Reshaping a minibinder against a bacterial PIN domain protein

We start with a 64-residue minibinder of four helices, set against a bacterial PIN domain-containing protein.

Target: MRILLDTHIFLWFISGDTRLLSDLRDAIRDQENEVYLSSVSIWEAIVKYQLGKLPLPEHPESYLPKQRDLHQISSLALDESSVLQLAKLPLLHRDPFDRMLICQTLQNGLTIATVDVAIRAYSVSVI

Starting binder: SSRRRRRRLAEFFRELHTDPESRRAFVLFLRAWFEQFGDEAFDFFPDLIEDRDDFDDFLRLLEQ

The two are predicted to dock like this:
């Protein structure tokens, strides 16, 4: 399975947060799965940290790439093909970071790992 | 100040996204997204973007 983590799923995984269900944690750890974190998610976390809305144990600009690499999660950069998906994306919700992740998921044929019910309203594969 | 925060975030953005195509894609995405939602888009960047001039300034900083 080719899995794109949403920002909260990644943050819960690296902190050992029990809100992350064990089935999803096992899927992320399964070496047969390809697990991705978008550069969009790292930037979202930096924005929220700078606004005082996301506490982290270290500065996110070094902490988050280090944790991604430590857990053997691959980086996924946003490309212009993914931007073209936005024009086709229904206006079901407004969060720009979620919409970026949904576009990357569609463009790259991925499965998104999320607990956000709003994302399930799109025609995307969800775990 | 919000202007100083925008500059600092743009610096982090450029440091994290060294690939020019990825930076361009991100800027294009935010511009298209803002066109879809107008002033409601500002709610997602509180204390960072208060009006269209702030948004345009932020996108310019990201593209540098």
């Amino acid at each position: 399975m080719r899995i794109l983590l949403d920002t909260h799923i990644f943050l819960w995984f690296i902190s050992g947060d029990t809100r992350l269900l064990s089935d999803l944690r096992d899927a992320i750890r399964d070496q047969e799965n390809e697990v991705y974190l978008s550069s969009v998610s790292i930037w979202e976390a930096i924005v929220k940290y700078q606004l005082g809305k996301l506490p982290l144990p270290e500065h996110p600009e070094s902490y988050l790439p280090k944790q991604r690499d430590l857990h053997q999660i691959s980086s996924l950069a946003l490309d212009e093909s993914s931007v073209l998906q936005l024009a086709k994306l229904p206006l079901l919700h407004r969060d720009p970071f979620d919409r970026m992740l949904i576009c990357q998921t569609l463009q790259n044929g991925l499965t998104i790992a999320t607990v956000d019910v709003a994302i399930r309203a799109y025609s995307v594969s969800v775990i | 100040s919000s202007r100083r925060r925008r500059r600092r975030l743009a610096e982090f953005f450029r440091e994290l996204h060294t690939d020019p195509e990825s930076r361009r894609a991100f800027v294009l995405f935010l511009r298209a997204w803002f066109e879809q939602f107008g002033d409601e888009a500002f709610d997602f960047f509180p204390d960072l973007i208060e009006d269209r001039d702030d948004f345009d300034d932020f996108l310019r900083l990201l593209e540098q």

The binder's first helix lies along target Trp43, Ile46 and Leu51. Its second lays Phe26, Phe29 and Trp33 across a largely hydrophobic surface that includes target Leu78, Val83, Pro96 and Met100. Its third meets the target loop around Arg94 and Asp95.

All the structures and outcomes here are computed, and none is measured. We compare each mutant with the parent, the best design so far. Swapped residues are always the binder's.

1. The model says glutamine in place of Leu16, phenylalanine in place of His17, isoleucine in place of Ala32 and tyrosine in place of Phe58 leave binding about level. Phe17, in the first loop, gives up a hydrogen bond to target Ser39 but reaches Trp43, while Ile32 on helix 2 covers target Val83, Leu86 and Ala87. Binder Phe13 and Ser22 lose contacts, perhaps cancelling the gains. The parent stays.

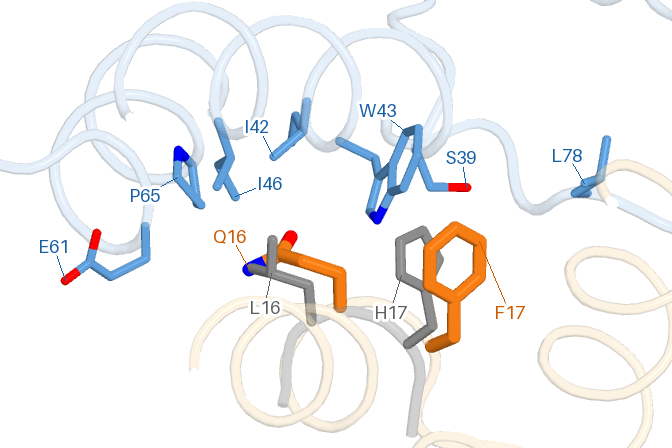
Glutamine for Leu16 and phenylalanine for His17 near target Ser39, Ile42, Trp43 and Ile46, with old side chains gray, new ones orange and target residues blue. Dashes in these pictures mark polar contacts in a single prediction; the description keeps to bonds found in a majority of the models.

2. Predicted binding, given isoleucine in place of Ser22, tyrosine in place of Glu40, glutamine in place of Phe44 and tryptophan in place of Pro46, drops sharply. The model cannot place this mutant reliably, so we know only what the old residues did. On helix 3, Glu40 formed a salt bridge with target Arg94, and Phe44 covered target Arg94, Asp95 and Pro96.

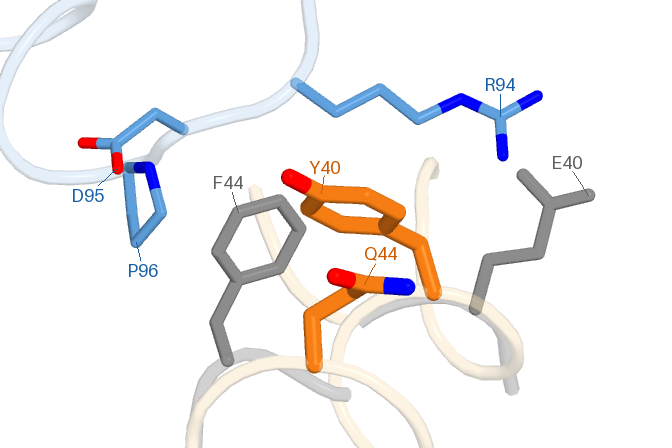
Glutamine for Phe44 and tyrosine for Glu40, with target Arg94, Asp95 and Pro96.

3. The mutant with leucine in place of Phe26 and glutamate in place of Phe45 is predicted to bind about as well as the parent. On helix 2, the smaller Leu26 loses target Val40 but keeps Trp43, Leu78 and Met100. Glu45, in a loop, leaves target Pro96 and Phe97 for a salt bridge with Lys53, possibly an even trade. We keep the parent.

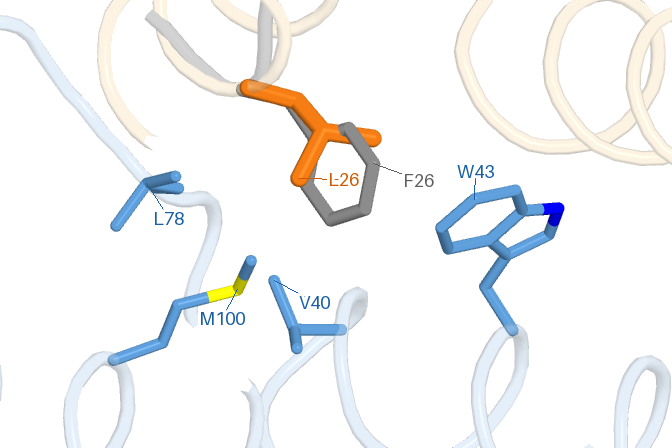
Leucine for Phe26, with target Val40, Trp43, Leu78 and Met100.

4. With leucine in place of Phe26, arginine in place of Ala32, tryptophan in place of Phe45 and phenylalanine in place of Leu62, we expect a roughly equivalent binder. Trp45 keeps the old ring's contacts, and Arg32 only grazes target Leu86. Phe62 on helix 4 settles against target Trp43, but binder Glu40 loses its salt bridge. Nothing carries forward.

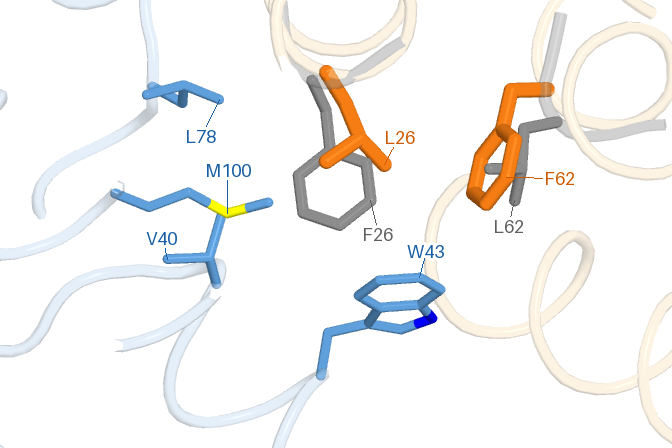
Leucine for Phe26 and phenylalanine for Leu62, with target Val40, Trp43, Leu78 and Met100.

5. Leucine in place of Arg8 and glutamate in place of Ser22 make the binder, in the model, more potent than the parent. Leu8 on helix 1 stays peripheral. Glu22 on helix 2 keeps serine's hydrogen bond to the backbone of target Leu78, lies against Ala77 and Leu78, and takes over the bond to target Ser39 from binder His17. Its longer reach plausibly helps, though the swaps are not separated. This becomes the parent.

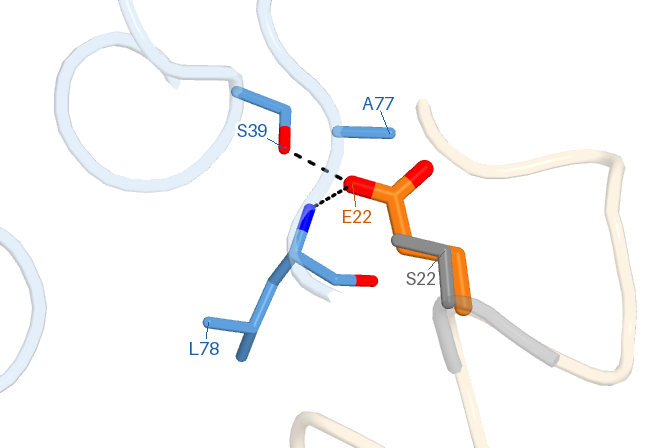
Glutamate for Ser22, with target Ser39, Ala77 and Leu78.

6. The model says isoleucine in place of Phe12, phenylalanine in place of His17 and isoleucine in place of Ala32 strengthen the interface. Ile12 on helix 1 keeps target Ile46 and Glu61, Phe17 adds target Trp43, and Ile32 fills space against target Val83 and Leu86. The last two swaps also appear in the level first mutant, but here His17 has no hydrogen bond left to lose, which may matter. All three carry forward.

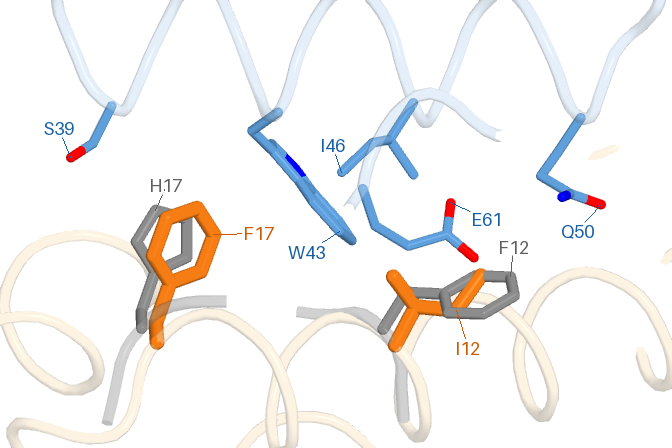
Isoleucine for Phe12 and phenylalanine for His17, with target Ser39, Trp43, Ile46 and Glu61.

7. Predicted binding, given methionine in place of Phe13, tyrosine in place of Phe17 and methionine in place of Phe44, falls. Met13 still meets target Trp43, but Tyr17 leaves it, gaining a bond to the backbone of target Ser39. Met44 retains only target Pro96, suggesting that a flexible chain covers this loop less well than a ring.

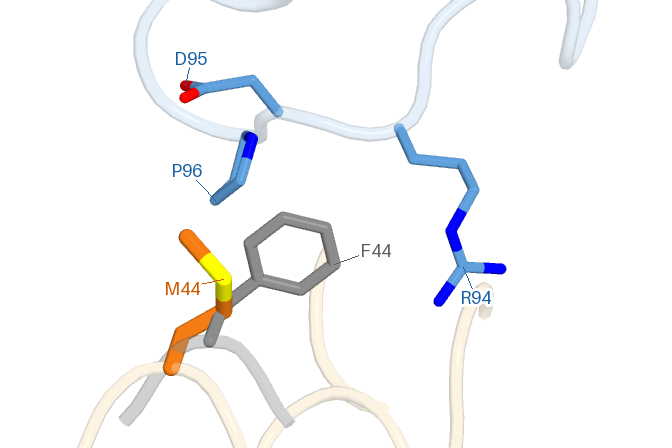
Methionine for Phe44, with target Arg94, Asp95 and Pro96.

8. The mutant with asparagine in place of Phe17, methionine in place of Phe29 and serine in place of Asp51 is a worse predicted binder than the parent. Asn17 makes no lasting contact, and Met29, midway along helix 2, loses target Leu86, Pro96 and Phe97. Binder position 51, in a loop, is off the interface either way, so the lost rings are the likelier cause.

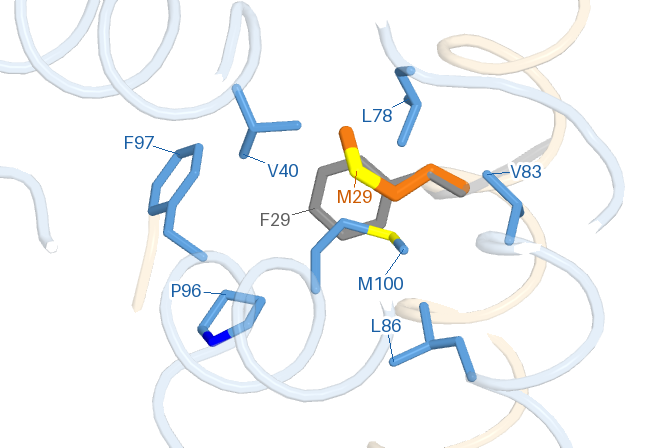
Methionine for Phe29, with target Val83, Leu86, Pro96, Phe97 and Met100.

9. With glutamine in place of Leu16, tyrosine in place of Leu30, tyrosine in place of Phe44 and glutamate in place of Asp47, we expect a superior binder. Gln16 on helix 1 fits more closely against target Ile42, Ile46 and Glu61. Tyr30 on helix 2 hydrogen-bonds to target Trp43, which leucine never steadily reached. Tyr44 keeps a ring over target Pro96, reaches Phe97 and bonds to Asp95. Glu47, one carbon longer than aspartate, stretches from its loop to a salt bridge with target Lys53. We cannot divide the credit, and all four enter the new parent.

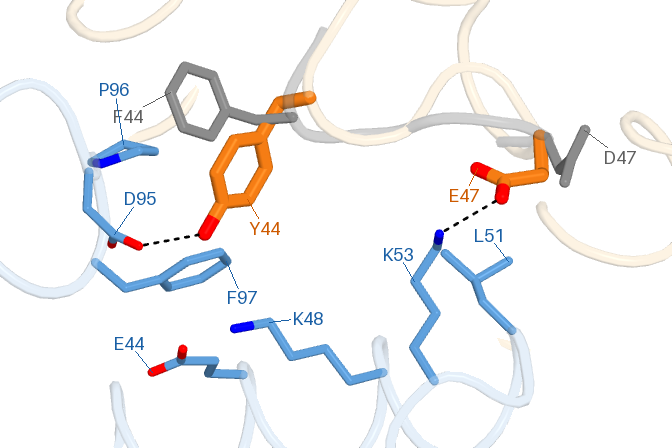
Tyrosine for Phe44 and glutamate for Asp47, with target Lys53, Asp95, Pro96 and Phe97.

10. Tyrosine in place of Arg5, phenylalanine in place of Tyr30 and glutamine in place of Phe58 make the binder less potent in the model. Tyr5 on helix 1 meets target Leu51 as arginine did. Phe30 touches target Trp43 but has no hydroxyl to bond with it, and Gln58 on helix 4 gives up a faint contact there. The missing hydrogen bond is one possible cause.

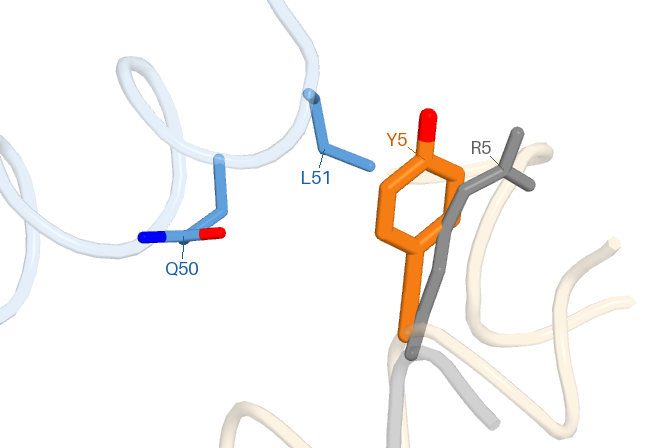
Tyrosine for Arg5, with target Gln50 and Leu51.

11. The model says isoleucine in place of Glu22, phenylalanine in place of Ala25, alanine in place of Ile32 and methionine in place of Tyr44 weaken the interface. Ile22 loses the hydrogen bonds to target Ser39 and Leu78, and Ala32 falls short of target Val83 and Ala87. Met44 loses the bond to target Asp95, along with Pro96 and Phe97. Phe25 on helix 2 finds no new partner to compensate.

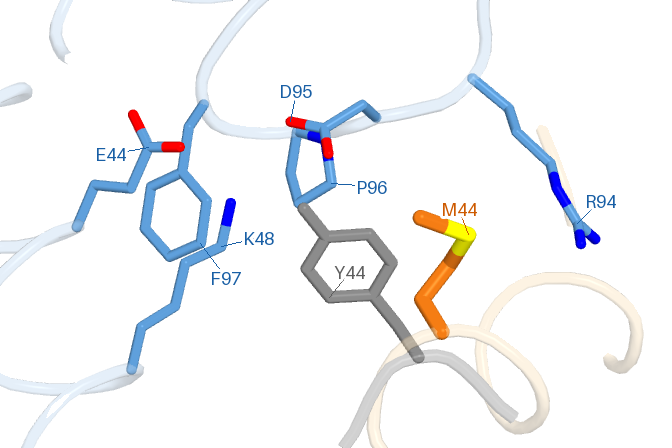
Methionine for Tyr44, with target Arg94, Asp95, Pro96 and Phe97.

12. Predicted binding, given leucine in place of Phe17, histidine in place of Glu22 and proline in place of Phe29, drops steeply. Leu17 and His22 both let go of the target, and Pro29 keeps only target Val83 and Met100. Proline lacks the backbone hydrogen a helix needs, so it may also distort helix 2, where Ala25 loses its contacts.

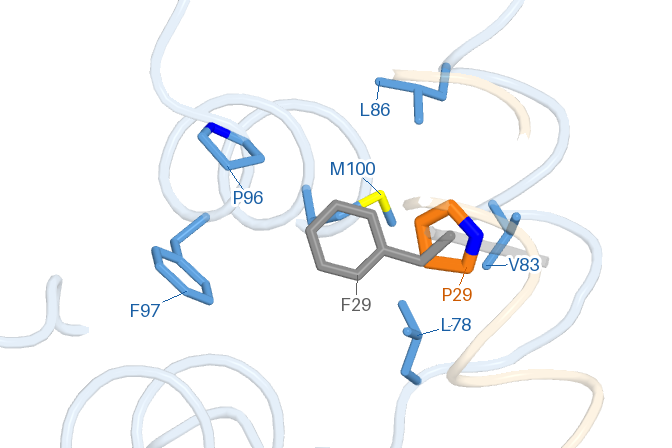
Proline for Phe29, with target Val83, Leu86, Pro96, Phe97 and Met100.

13. The mutant with tyrosine in place of Phe13, tyrosine in place of Phe17, histidine in place of Leu28 and leucine in place of Phe29 is predicted to bind worse than the parent. Both tyrosines stay against target Trp43. Tyr17 adds hydrogen bonding to the target backbone, and His28 on helix 2 bonds to target Glu80. Leu29, however, loses target Leu86, Pro96 and Phe97, which may outweigh those polar gains.

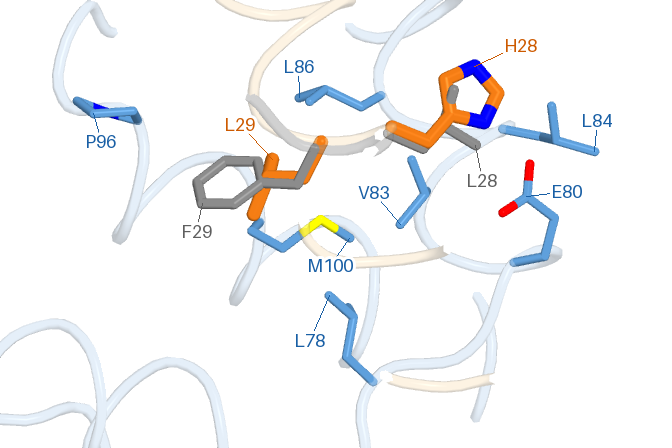
Leucine for Phe29 and histidine for Leu28, with target Glu80, Val83, Leu86 and Pro96.

14. With threonine in place of Leu8 and asparagine in place of Tyr44, we expect a far inferior binder. Thr8 gives up only a glancing contact with target Gln50, though it may also destabilize helix 1. Asn44 loses the bond to target Asp95 and merely brushes Pro96 and Phe97. Polarity alone seems no substitute for tyrosine's reach and flat surface.

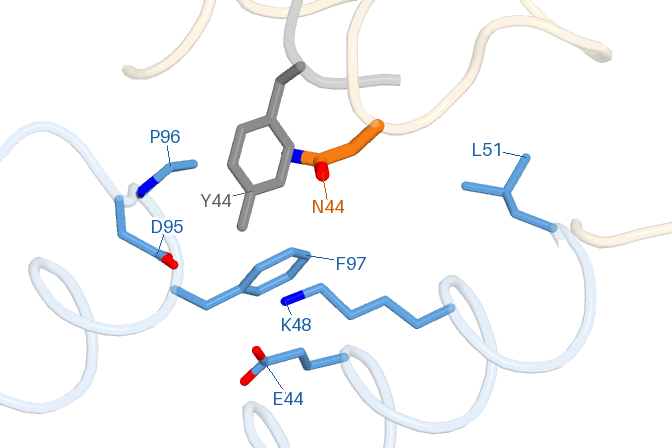
Asparagine for Tyr44, with target Asp95, Pro96 and Phe97.

15. Leucine in place of Tyr30, isoleucine in place of Tyr44 and valine in place of Phe58 leave the binder less potent in the model. Neither Leu30 nor Val58 reaches target Trp43, and Ile44 holds only target Pro96. These shorter chains are still hydrophobic, but they cover less and cannot replace the tyrosines' hydrogen bonds.

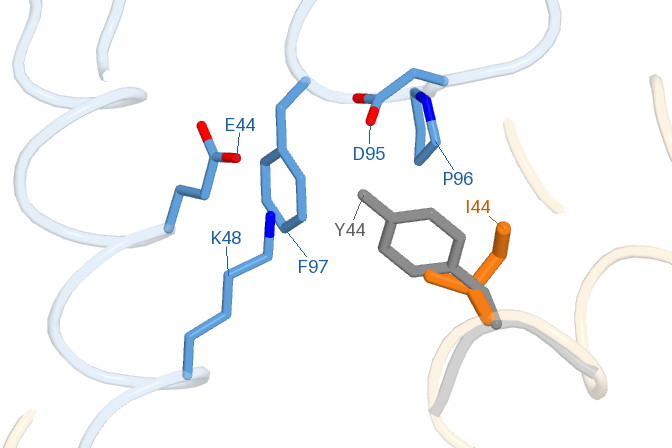
Isoleucine for Tyr44, with target Asp95, Pro96 and Phe97.

16. The model says arginine in place of Phe13 and phenylalanine in place of Trp33 greatly weaken the interface. Arg13 leaves target Trp43, and binder Leu9 loses target Ile46, Val47 and Gln50, as though the new charge unseats helix 1. On helix 2, the smaller ring of Phe33 keeps target Pro96 but misses Phe97. Either swap could contribute.

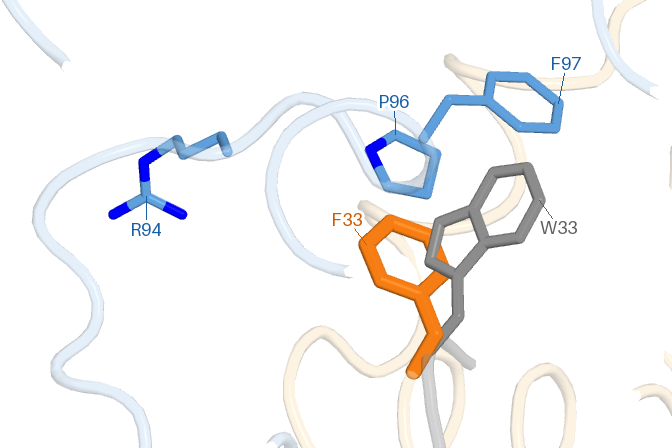
Phenylalanine for Trp33, with target Arg94, Pro96 and Phe97.

17. Predicted binding, given tyrosine in place of Glu22, valine in place of Tyr44 and tyrosine in place of Glu47, falls a long way. Tyr22 retains only target Ala77, Val44 only target Pro96, and the uncharged Tyr47 cannot form the salt bridge with target Lys53. Polar anchors disappear at separate sites together, which probably explains the size of the loss.

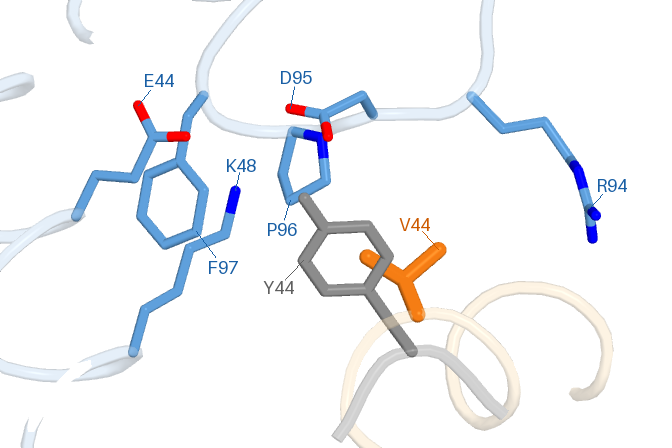
Valine for Tyr44, with target Asp95, Pro96 and Phe97.

18. The mutant with arginine in place of Phe17, valine in place of Arg24, tyrosine in place of Phe29 and leucine in place of Phe45 is a far worse predicted binder. Arg17 bonds to the backbone of target Ser39 but loses Trp43, and Val24 on helix 2 stays peripheral. Leu45 largely abandons target Val47, Lys48, Leu51 and Phe97. Tyr29 keeps most of the old contacts and bonds to the backbone of target Pro96, so contacts alone do not implicate it, although burying a hydroxyl can be costly.

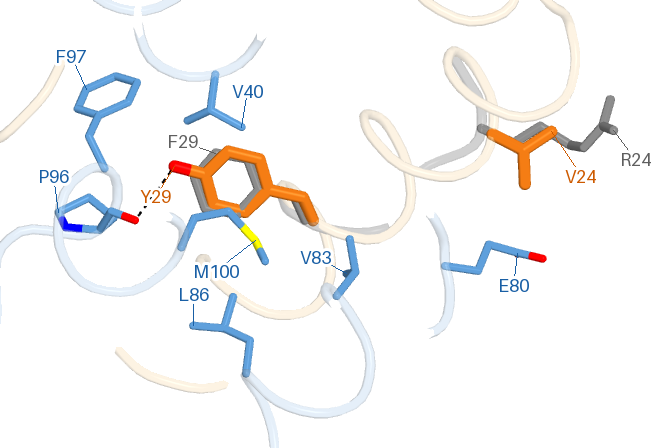
Tyrosine for Phe29 and valine for Arg24, with target Glu80, Val83, Pro96 and Met100.

The best design is therefore mutant 9, which carries Leu8, Ile12, Gln16, Phe17, Glu22, Tyr30, Ile32, Tyr44 and Glu47. It is predicted to bind far better than the start, with a confidently modelled interface.

Final binder: SSRRRRRLLAEIFREQFTDPEERRAFVLFYRIWFEQFGDEAFDYFPELIEDRDDFDDFLRLLEQ

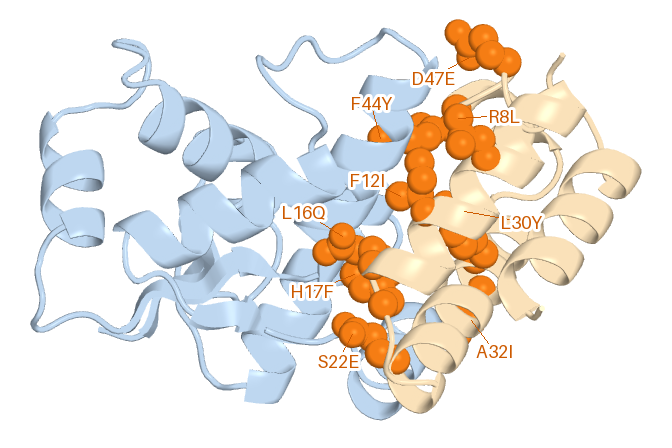
The final complex, with the target pale blue, the binder pale orange and the side chains that differ from the start as orange spheres.

So what does this target want? Because the swaps always come in groups, the answer rests on recurring patterns. The predictions favor a hydrophobic face on helix 2, with Phe29 spanning target Val83, Leu86, Pro96, Phe97 and Met100, flanked by Ile32 and Trp33. Around target Trp43 they favor the rings of Phe13 and Phe17, with Tyr30 supplying a hydrogen bond. They also favor polar anchors with enough reach: Glu22 to target Ser39 and Leu78, Tyr44 to target Asp95, and Glu47 to target Lys53.

Binder positions 26 and 45 look more forgiving, at least in the starting design. The predictions argue against non-aromatic side chains at binder positions 17, 29 and 44, a charge at 13, proline within helix 2, and trading away Glu22. An added hydrogen bond looks most promising when the hydrophobic contact around it is preserved.